The site on this GAF domain-containing protein from Alteromonadaceae posed a problem of mixed chemistry. Its largely helical surface placed methionines and aromatic rings beside lysines and acidic residues, so an antibody Fv had to cover nonpolar patches while accommodating charges of both signs. All structures and outcomes described here came from model predictions, and none was measured experimentally.

Target sequence: MEVGIKFPDFPKNETDRLLALYKLDILDTAPEARFDYITKKVKKYFDVSYVLVTIIDKERQWFKSCQGIELSETSRDISFCGHAINYNNIFYVPNALADERFFDNPLVLNEPYVRFYAGVPLIIFGEYAIGTLCLIDDQPRVLSDADLDMLQEFANMVIFEIEQREVERAKHP

Starting Fv: VH: EVQLVESGGGLIQPGGSLRLSCAASGLDLEFYYMHWVRQAPGKGLEWVSVLINEDDAYYADSVKGRFTISRNNSKNTLYLQMNSLRAEDTAIYYCARLLTTNIASWGQGTLVTVSS VL: DIQMTQSPSSVSASVGDRVTITCRASQGIYDRLAWYQQKPGKAPQLLIYAASNLASGVPPRFSGSGSGTDFTLTITSLQPEDFASYYCQQGKAMRPVTFGGGTKVEIK

Predicted complex (target, then binder):
Amino acid sequence: MEVGIKFPDFPKNETDRLLALYKLDILDTAPEARFDYITKKVKKYFDVSYVLVTIIDKERQWFKSCQGIELSETSRDISFCGHAINYNNIFYVPNALADERFFDNPLVLNEPYVRFYAGVPLIIFGEYAIGTLCLIDDQPRVLSDADLDMLQEFANMVIFEIEQREVERAKHP
Amino acid sequence: EVQLVESGGGLIQPGGSLRLSCAASGLDLEFYYMHWVRQAPGKGLEWVSVLINEDDAYYADSVKGRFTISRNNSKNTLYLQMNSLRAEDTAIYYCARLLTTNIASWGQGTLVTVSS
Amino acid sequence: DIQMTQSPSSVSASVGDRVTITCRASQGIYDRLAWYQQKPGKAPQLLIYAASNLASGVPPRFSGSGSGTDFTLTITSLQPEDFASYYCQQGKAMRPVTFGGGTKVEIK
Repeated sequence: MEVGIKFPDFPKNETDRLLALYKLDILDTAPEARFDYITKKVKKYFDVSYVLVTIIDKERQWFKSCQGIELSETSRDISFCGHAINYNNIFYVPNALADERFFDNPLVLNEPYVRFYAGVPLIIFGEYAIGTLCLIDDQPRVLSDADLDMLQEFANMVIFEIEQREVERAKHP
Repeated sequence: EVQLVESGGGLIQPGGSLRLSCAASGLDLEFYYMHWVRQAPGKGLEWVSVLINEDDAYYADSVKGRFTISRNNSKNTLYLQMNSLRAEDTAIYYCARLLTTNIASWGQGTLVTVSS
Repeated sequence: DIQMTQSPSSVSASVGDRVTITCRASQGIYDRLAWYQQKPGKAPQLLIYAASNLASGVPPRFSGSGSGTDFTLTITSLQPEDFASYYCQQGKAMRPVTFGGGTKVEIK
């Protein structure tokens, strides 16, 4: 069984996406209650092992909010969220061991032994997918249509908080 | 099936107080931004308040300082405490789950009439 | 705050008519717009979300379009049960949520 990681494609707007991301000045900042409150609700609602607000930088996946895990970042190349930002809708992997892109991924073969992933791209200003709100579990899962709708609504709350944060920063440079 | 049932409306004199309740079934209020929206007779919809969490609430300027939104999770009930009522507060008050994109739920409303 | 300007405020129409209602936001709201239908004496009900998606159980004679600041609700063949008031709501800001002033569709 040959080990070959499927690296995420770059979005067509990657240059402008990164410029929009850097303008937010959100990378490498301290945890903020506005995001942690949402990820706590999400974790309680879905009862999954991990809930994250992730930011996809040029070469890394950085975590703005984490529930269930204490990591600050991973490589973009191994991330599920790096794939998810190329979609307009929820990126949904019910069982990573059964997925051609992920069955040999380091996060599947090792801690945290990812089996389930669902990630909603955080499309900021209606245009730039800077990261995701995502659910991760070490067991396969199936989400109902209502669950997918609710995950999207939680992601909209995160998008709102990111955009509101930028409005507030612009007033107080 | 989601149901939101408001109660506590009635006739009150200016300066008085009322507490509205919204009992929910088919959903747990703690996971949703819950709103109060009012509609004066013959008028459009006016947003009143949202509860983000137990300590984080927002109010329309017209009611700020007079109204307080709160929730009791064990009773799955949203509240609106209305103090220093004015004639312009006369309206049907709806509790609502107002999602940004795809699901909205409204109660049938409770009438508040503020007059001498 | 995001102000929503809705027009017309009322329209008289007959069964079978095409009715168009517009909503303009004071700033860009992307596609984050909902339409509600409110029948007399009833609470509002969701008709369209994300500018163009029909809510569950909504007949295909209803359609929504637009993005940015300008949005349209269209009823392509008005039915007796469609005589109601219609409201848009912007979904970009949640504090406050804001509504259009409403459009009353009346029988001619």

Binder residues carry the prefix H: (heavy chain) or L: (light chain), and target residues carry none. Numbering is sequential along each chain and follows no antibody scheme. Each variant was built on and compared with the baseline, the best design up to that point.

## Variant 1: H:Y33K

In CDR-H1, H:Y33 lay against target M157. With lysine in its place, predicted binding was much weaker, and the change was dropped. No reliable pose emerged, but a charged amine was plausibly a poor partner for the nonpolar methionine.

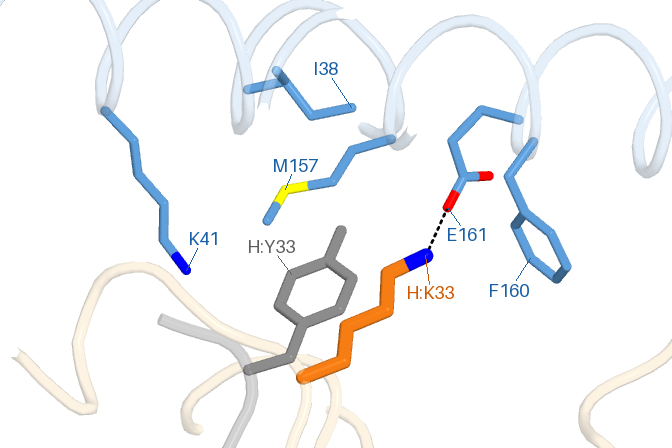
H:Y33K is shown with M157, F160 and E161, with the old side chain in gray, the new one in orange and target residues in blue. These views use one predicted model apiece and draw its polar contacts as dashes; the discussion ignores those that don't recur across predictions.

## Variant 2: H:F31G

The neighboring H:F31 rested against K44 and Y45. Replacing it with glycine was predicted to impair binding severely, so phenylalanine stayed. The complex could not be modelled with confidence. Removing the ring probably left nonpolar surface uncovered, and glycine may also have loosened the loop.

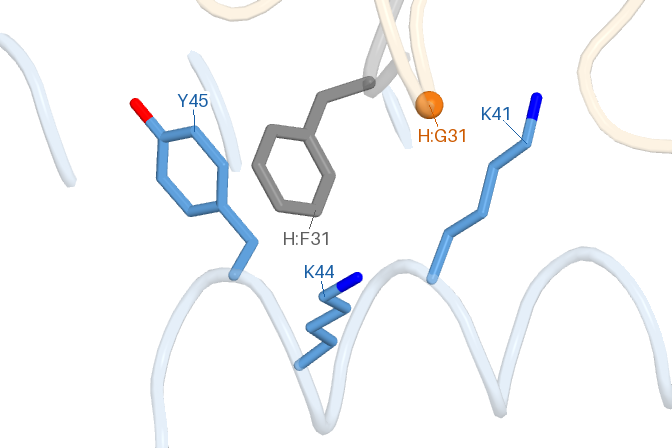
H:F31G is laid onto the earlier pose beside K41, K44 and Y45.

## Variant 3: L:A93Y

L:A93, in CDR-L3, only grazed F160. Tyrosine here ranked about the same and was not kept. The new ring reached V167, while H:F31 gained F154, H:Y33 gained F160 and H:E30 formed a backbone hydrogen bond with K41. H:T100 lost its backbone hydrogen bond with E153, which may have offset these gains.

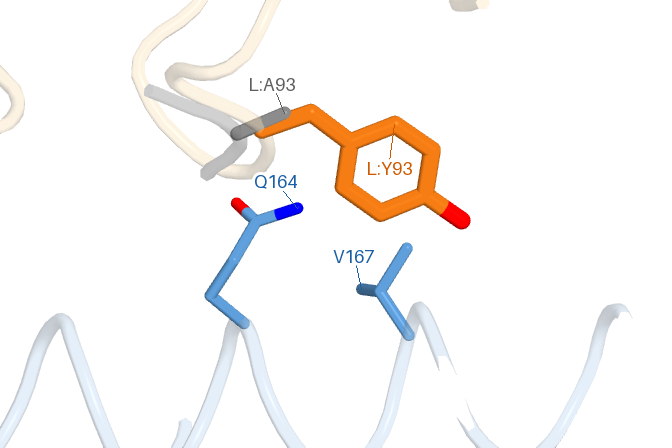
L:A93Y is shown near Q164 and V167, with the old binder laid onto the new pose.

## Variant 4: H:E54D

In CDR-H2, H:E54 made marginal contact with Y37. Shortening it to aspartate was expected to enhance affinity, and this variant became the baseline. H:D54 had no persistent target contact. Elsewhere L:M94 settled against F160, and H:R71 approached the like-charged K41. The contacts gave no clear explanation, although the shorter acid may have let the loops seat better.

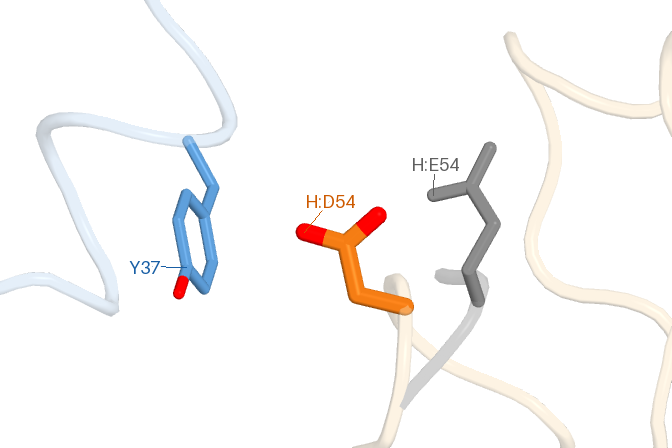
H:E54D is shown beside Y37.

## Variant 5: H:I103G/L:A93N

H:I103, in CDR-H3, brushed D149, while L:A93 had no lasting contact in this baseline. Predicted affinity increased, and both changes were carried forward. H:G103 did not engage the target, and L:N93 only skimmed F160. Removing a hydrophobic branch near an acid, or altering loop shape, might have helped, but neither change was tested alone.

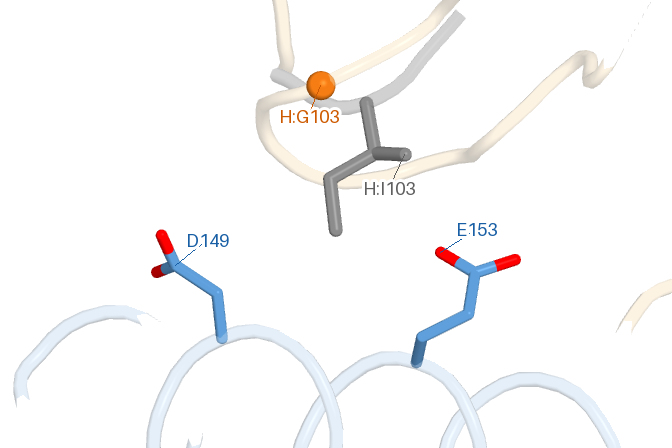
H:I103G is shown with D149 and E153.

## Variant 6: L:G91A

L:G91, in CDR-L3, made no sustained contact with the target. Alanine left predicted binding essentially unchanged, and the baseline stood. The added methyl group also stayed clear of the target, consistent with a position that had room for it but offered no partner.

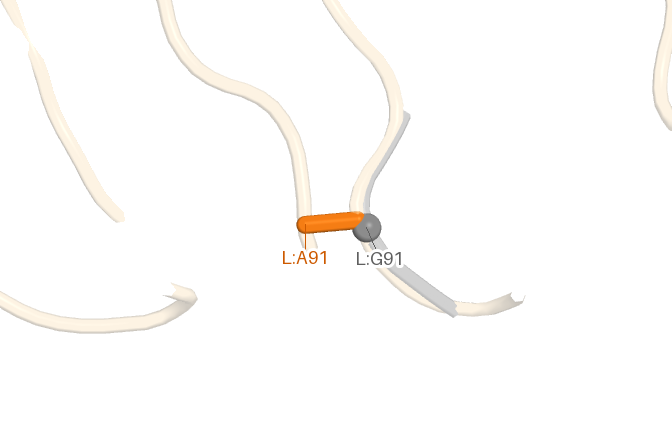
L:G91A is shown with no target residue close enough to be drawn.

## Variant 7: H:D56I

H:D56, in CDR-H2, likewise had no stable partner on the target. The variant with isoleucine ranked worse and was set aside. H:I56 did pack against Y37, so the added contact did not explain the result. Aspartate may have suited an exposed position better or supported the loop's conformation.

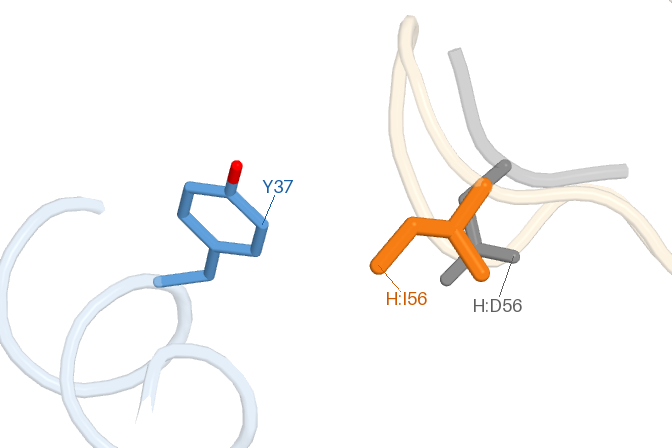
H:D56I is shown beside Y37.

## Variant 8: H:Y33N/L:M94L

Both original residues contacted M157, and L:M94 also lay against N156 and F160. The pair had little effect on predicted affinity and was not adopted. H:N33 kept only slight contact with M157, whereas L:L94 retained M157 and F160. With leucine alongside, the aromatic ring at H:33 thus appeared dispensable, suggesting that lysine's earlier penalty involved its charge or length.

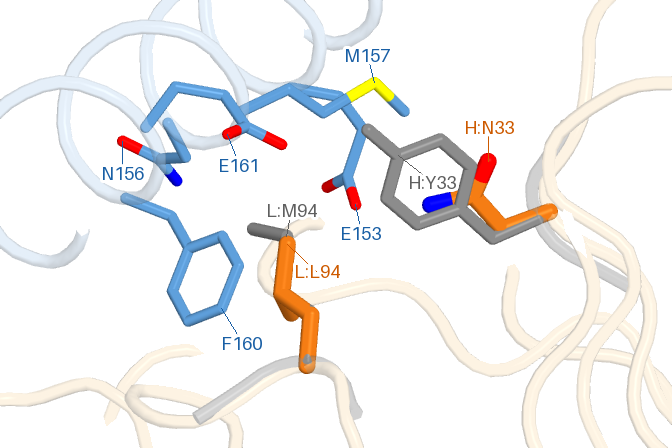
H:Y33N/L:M94L is shown with N156, M157 and F160.

## Variant 9: H:N53M

H:N53, in CDR-H2, sat against Y37. Methionine was predicted neither to improve nor to impair binding appreciably, so asparagine remained. H:M53 reached I38, K41, F154 and M157, H:E30 gained a salt bridge with K41, and H:D54 met Y37. However, the backbone hydrogen bond between H:I52 and K41 disappeared. That loss, or the cost of ordering a flexible side chain, may have cancelled the extra packing.

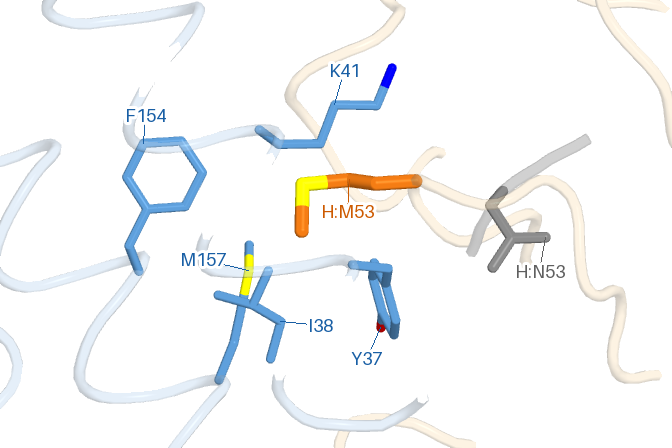
H:N53M is shown among Y37, I38, K41, F154 and M157.

## Variant 10: H:Y32F/L:M94G

H:Y32, in CDR-H1, contacted M150, and L:M94 covered N156, M157 and F160. Together the changes were expected to reduce affinity, and both were discarded. The pose shifted, with H:F32 touching M150, E153 and M157, and L:G94 forming a backbone hydrogen bond with Q164. H:F31 and H:Y33 gained contacts, but H:L99 lost E153, and H:T101 lost Q152 and its hydrogen bond to E153. Losing the nonpolar side chain at L:94 and loosening CDR-H3's hold were plausible causes, though the two changes could not be separated.

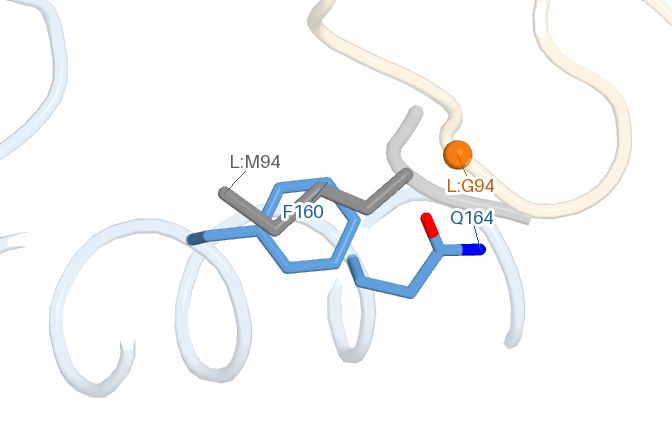
L:M94G is shown with F160 and Q164, with the old binder laid onto the new pose.

## Variant 11: H:I52G/L:G91A/L:M94L/L:P96S

H:I52 had a backbone hydrogen bond with K41, and L:M94 lay across N156, M157 and F160, while L:G91 and L:P96 had no regular target contact. Predicted binding was stronger, and all four changes entered the baseline.

Of the new residues, only L:L94 engaged the target, at M157 and F160. H:E30 gained a salt bridge with K41, H:F31 reached F154 and H:D54 met Y37, while L:Y30 lost a hydrogen bond to E163. The smaller residue at H:52 may have let the heavy-chain loops settle closer. No single change could be credited, and L:G91A alone had been neutral.

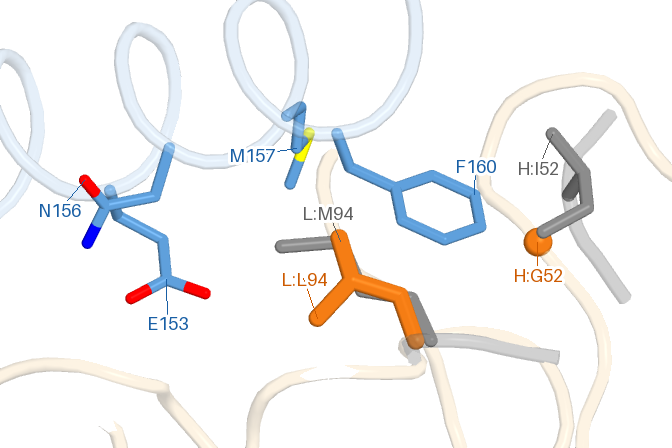
L:M94L and H:I52G are shown with N156, M157 and F160.

## Variant 12: H:F31Y/L:K92L

H:F31 now nestled among K41, K44, Y45 and F154, while L:K92, in CDR-L3, was at the edge of F160. Predicted affinity decreased sharply, and neither change was kept. H:Y31 exchanged K44 for M150, and L:L92 reached F125 and V167. H:Y33 gained F160 and a hydrogen bond to E161, but H:E30 lost its K41 salt bridge and K44 packing, H:L99 left E153, and H:R71 neared K41. The added hydroxyl may have displaced CDR-H1, although removing a lysine from the acidic end of the site could also have contributed.

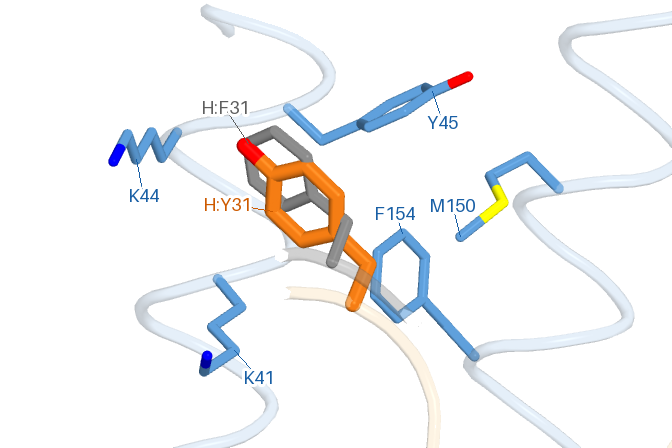
H:F31Y is shown with K41, K44, Y45, M150 and F154.

## Variant 13: H:Y32W/H:Y33K

H:Y32 rested on M150, while H:Y33 contacted M157 and hydrogen-bonded to Y37. This variant ranked far worse and was rejected. H:W32 touched M150 and E153, but H:K33 found no lasting partner. H:E30 lost its K41 salt bridge and K44 packing, and L:L94 lost M157. Lysine was the likelier cause, given its effect alone in variant 1, though tryptophan's bulk may have added to the penalty.

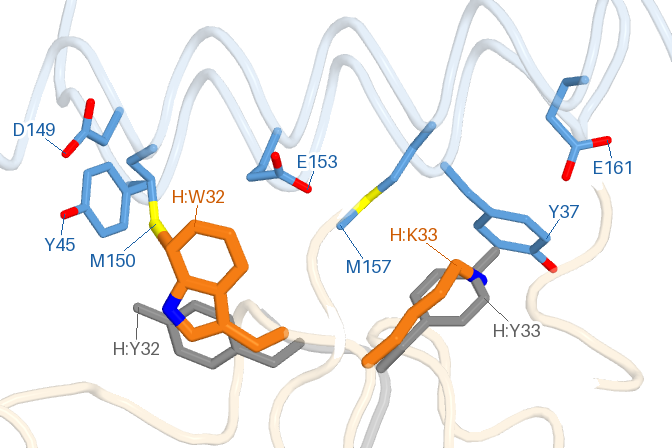
H:Y32W/H:Y33K is shown with Y37, M150, E153 and M157.

## Variant 14: H:F31H/H:L99I/L:Y30F/L:R32K

H:F31 contacted K41, K44, Y45 and F154, and H:L99, in CDR-H3, lay along E153. In CDR-L1, L:Y30 covered F125 and G126, and L:R32 formed a salt bridge with E163. The combination was predicted to impair binding greatly, leaving the baseline in place. No dependable pose was available to apportion the loss. Histidine's greater polarity was one candidate, but even conservative changes could have accumulated across four contacting positions.

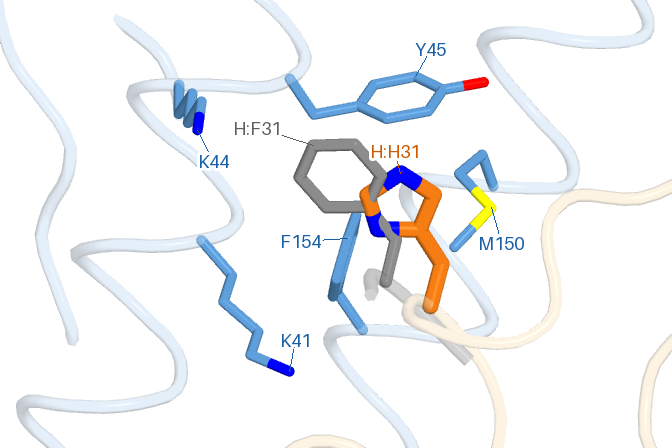
H:F31H is shown with K41, K44, Y45, M150 and F154.

## Variant 15: H:Y32P/H:Y33I

In the baseline, H:Y32 still met M150, and H:Y33 met M157 and Y37. Predicted binding was about as strong with proline and isoleucine, and the pair was not adopted. H:P32 kept M150, while H:I33 kept M157 and formed a backbone hydrogen bond with E153. H:R97 gained a salt bridge with E153, H:F31 reached M150 and H:N53 met K41. These gains apparently balanced the loss of hydrogen bonds from H:T100 to E153 and from H:E30 to K41.

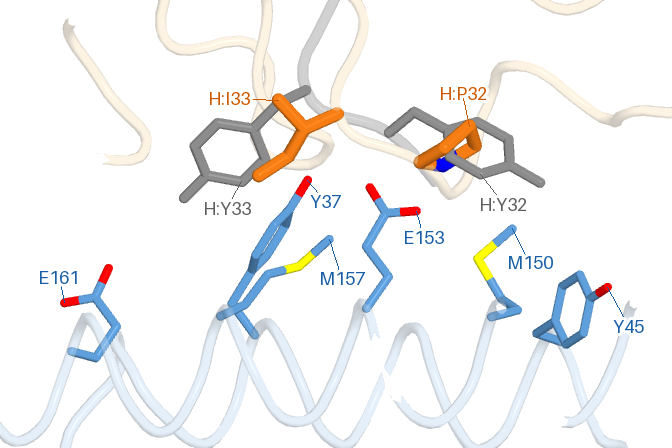
H:Y32P/H:Y33I is shown with Y37, M150, E153 and M157.

## Final design

Variant 11 was the best design overall and ranked far better than the start, with a confidently predicted interface. It carried H:I52G/H:E54D/H:I103G and L:G91A/L:A93N/L:M94L/L:P96S.

Final Fv: VH: EVQLVESGGGLIQPGGSLRLSCAASGLDLEFYYMHWVRQAPGKGLEWVSVLGNDDDAYYADSVKGRFTISRNNSKNTLYLQMNSLRAEDTAIYYCARLLTTNGASWGQGTLVTVSS VL: DIQMTQSPSSVSASVGDRVTITCRASQGIYDRLAWYQQKPGKAPQLLIYAASNLASGVPPRFSGSGSGTDFTLTITSLQPEDFASYYCQQAKNLRSVTFGGGTKVEIK

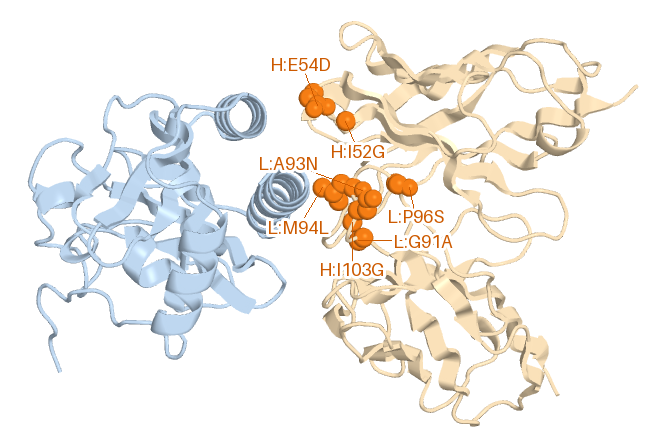
The final complex is shown with the target in pale blue, the binder in pale orange and side chains that differ from the start as orange spheres.

## What the predictions favored

At one end of the site, the predictions favored an acid at H:E30 facing K41 and K44, and phenylalanine at H:31 against those lysines, Y45 and F154. Every variant that replaced this phenylalanine ranked far worse, although only glycine was tested alone.

In the center, M150, M157 and F160 suited uncharged side chains. H:32 and H:33 accepted tyrosines or a proline and isoleucine pair, and L:94 accepted methionine or leucine. H:L99, H:T100 and H:T101 supplied packing and hydrogen bonds around Q152, E153 and N156. At the other end, L:R95 and L:R32 paired with E161 and E163, and L:Y30 covered F125 and G126, though none of these residues was changed in isolation.

The predictions argued against lysine at H:33, isoleucine at H:56 and, less certainly, glycine at L:94. Larger side chains that merely added contacts brought no predicted gain. Each improving variant instead preserved the main anchoring side chains and included a smaller residue at the margin of the interface, at H:52, H:54 or H:103.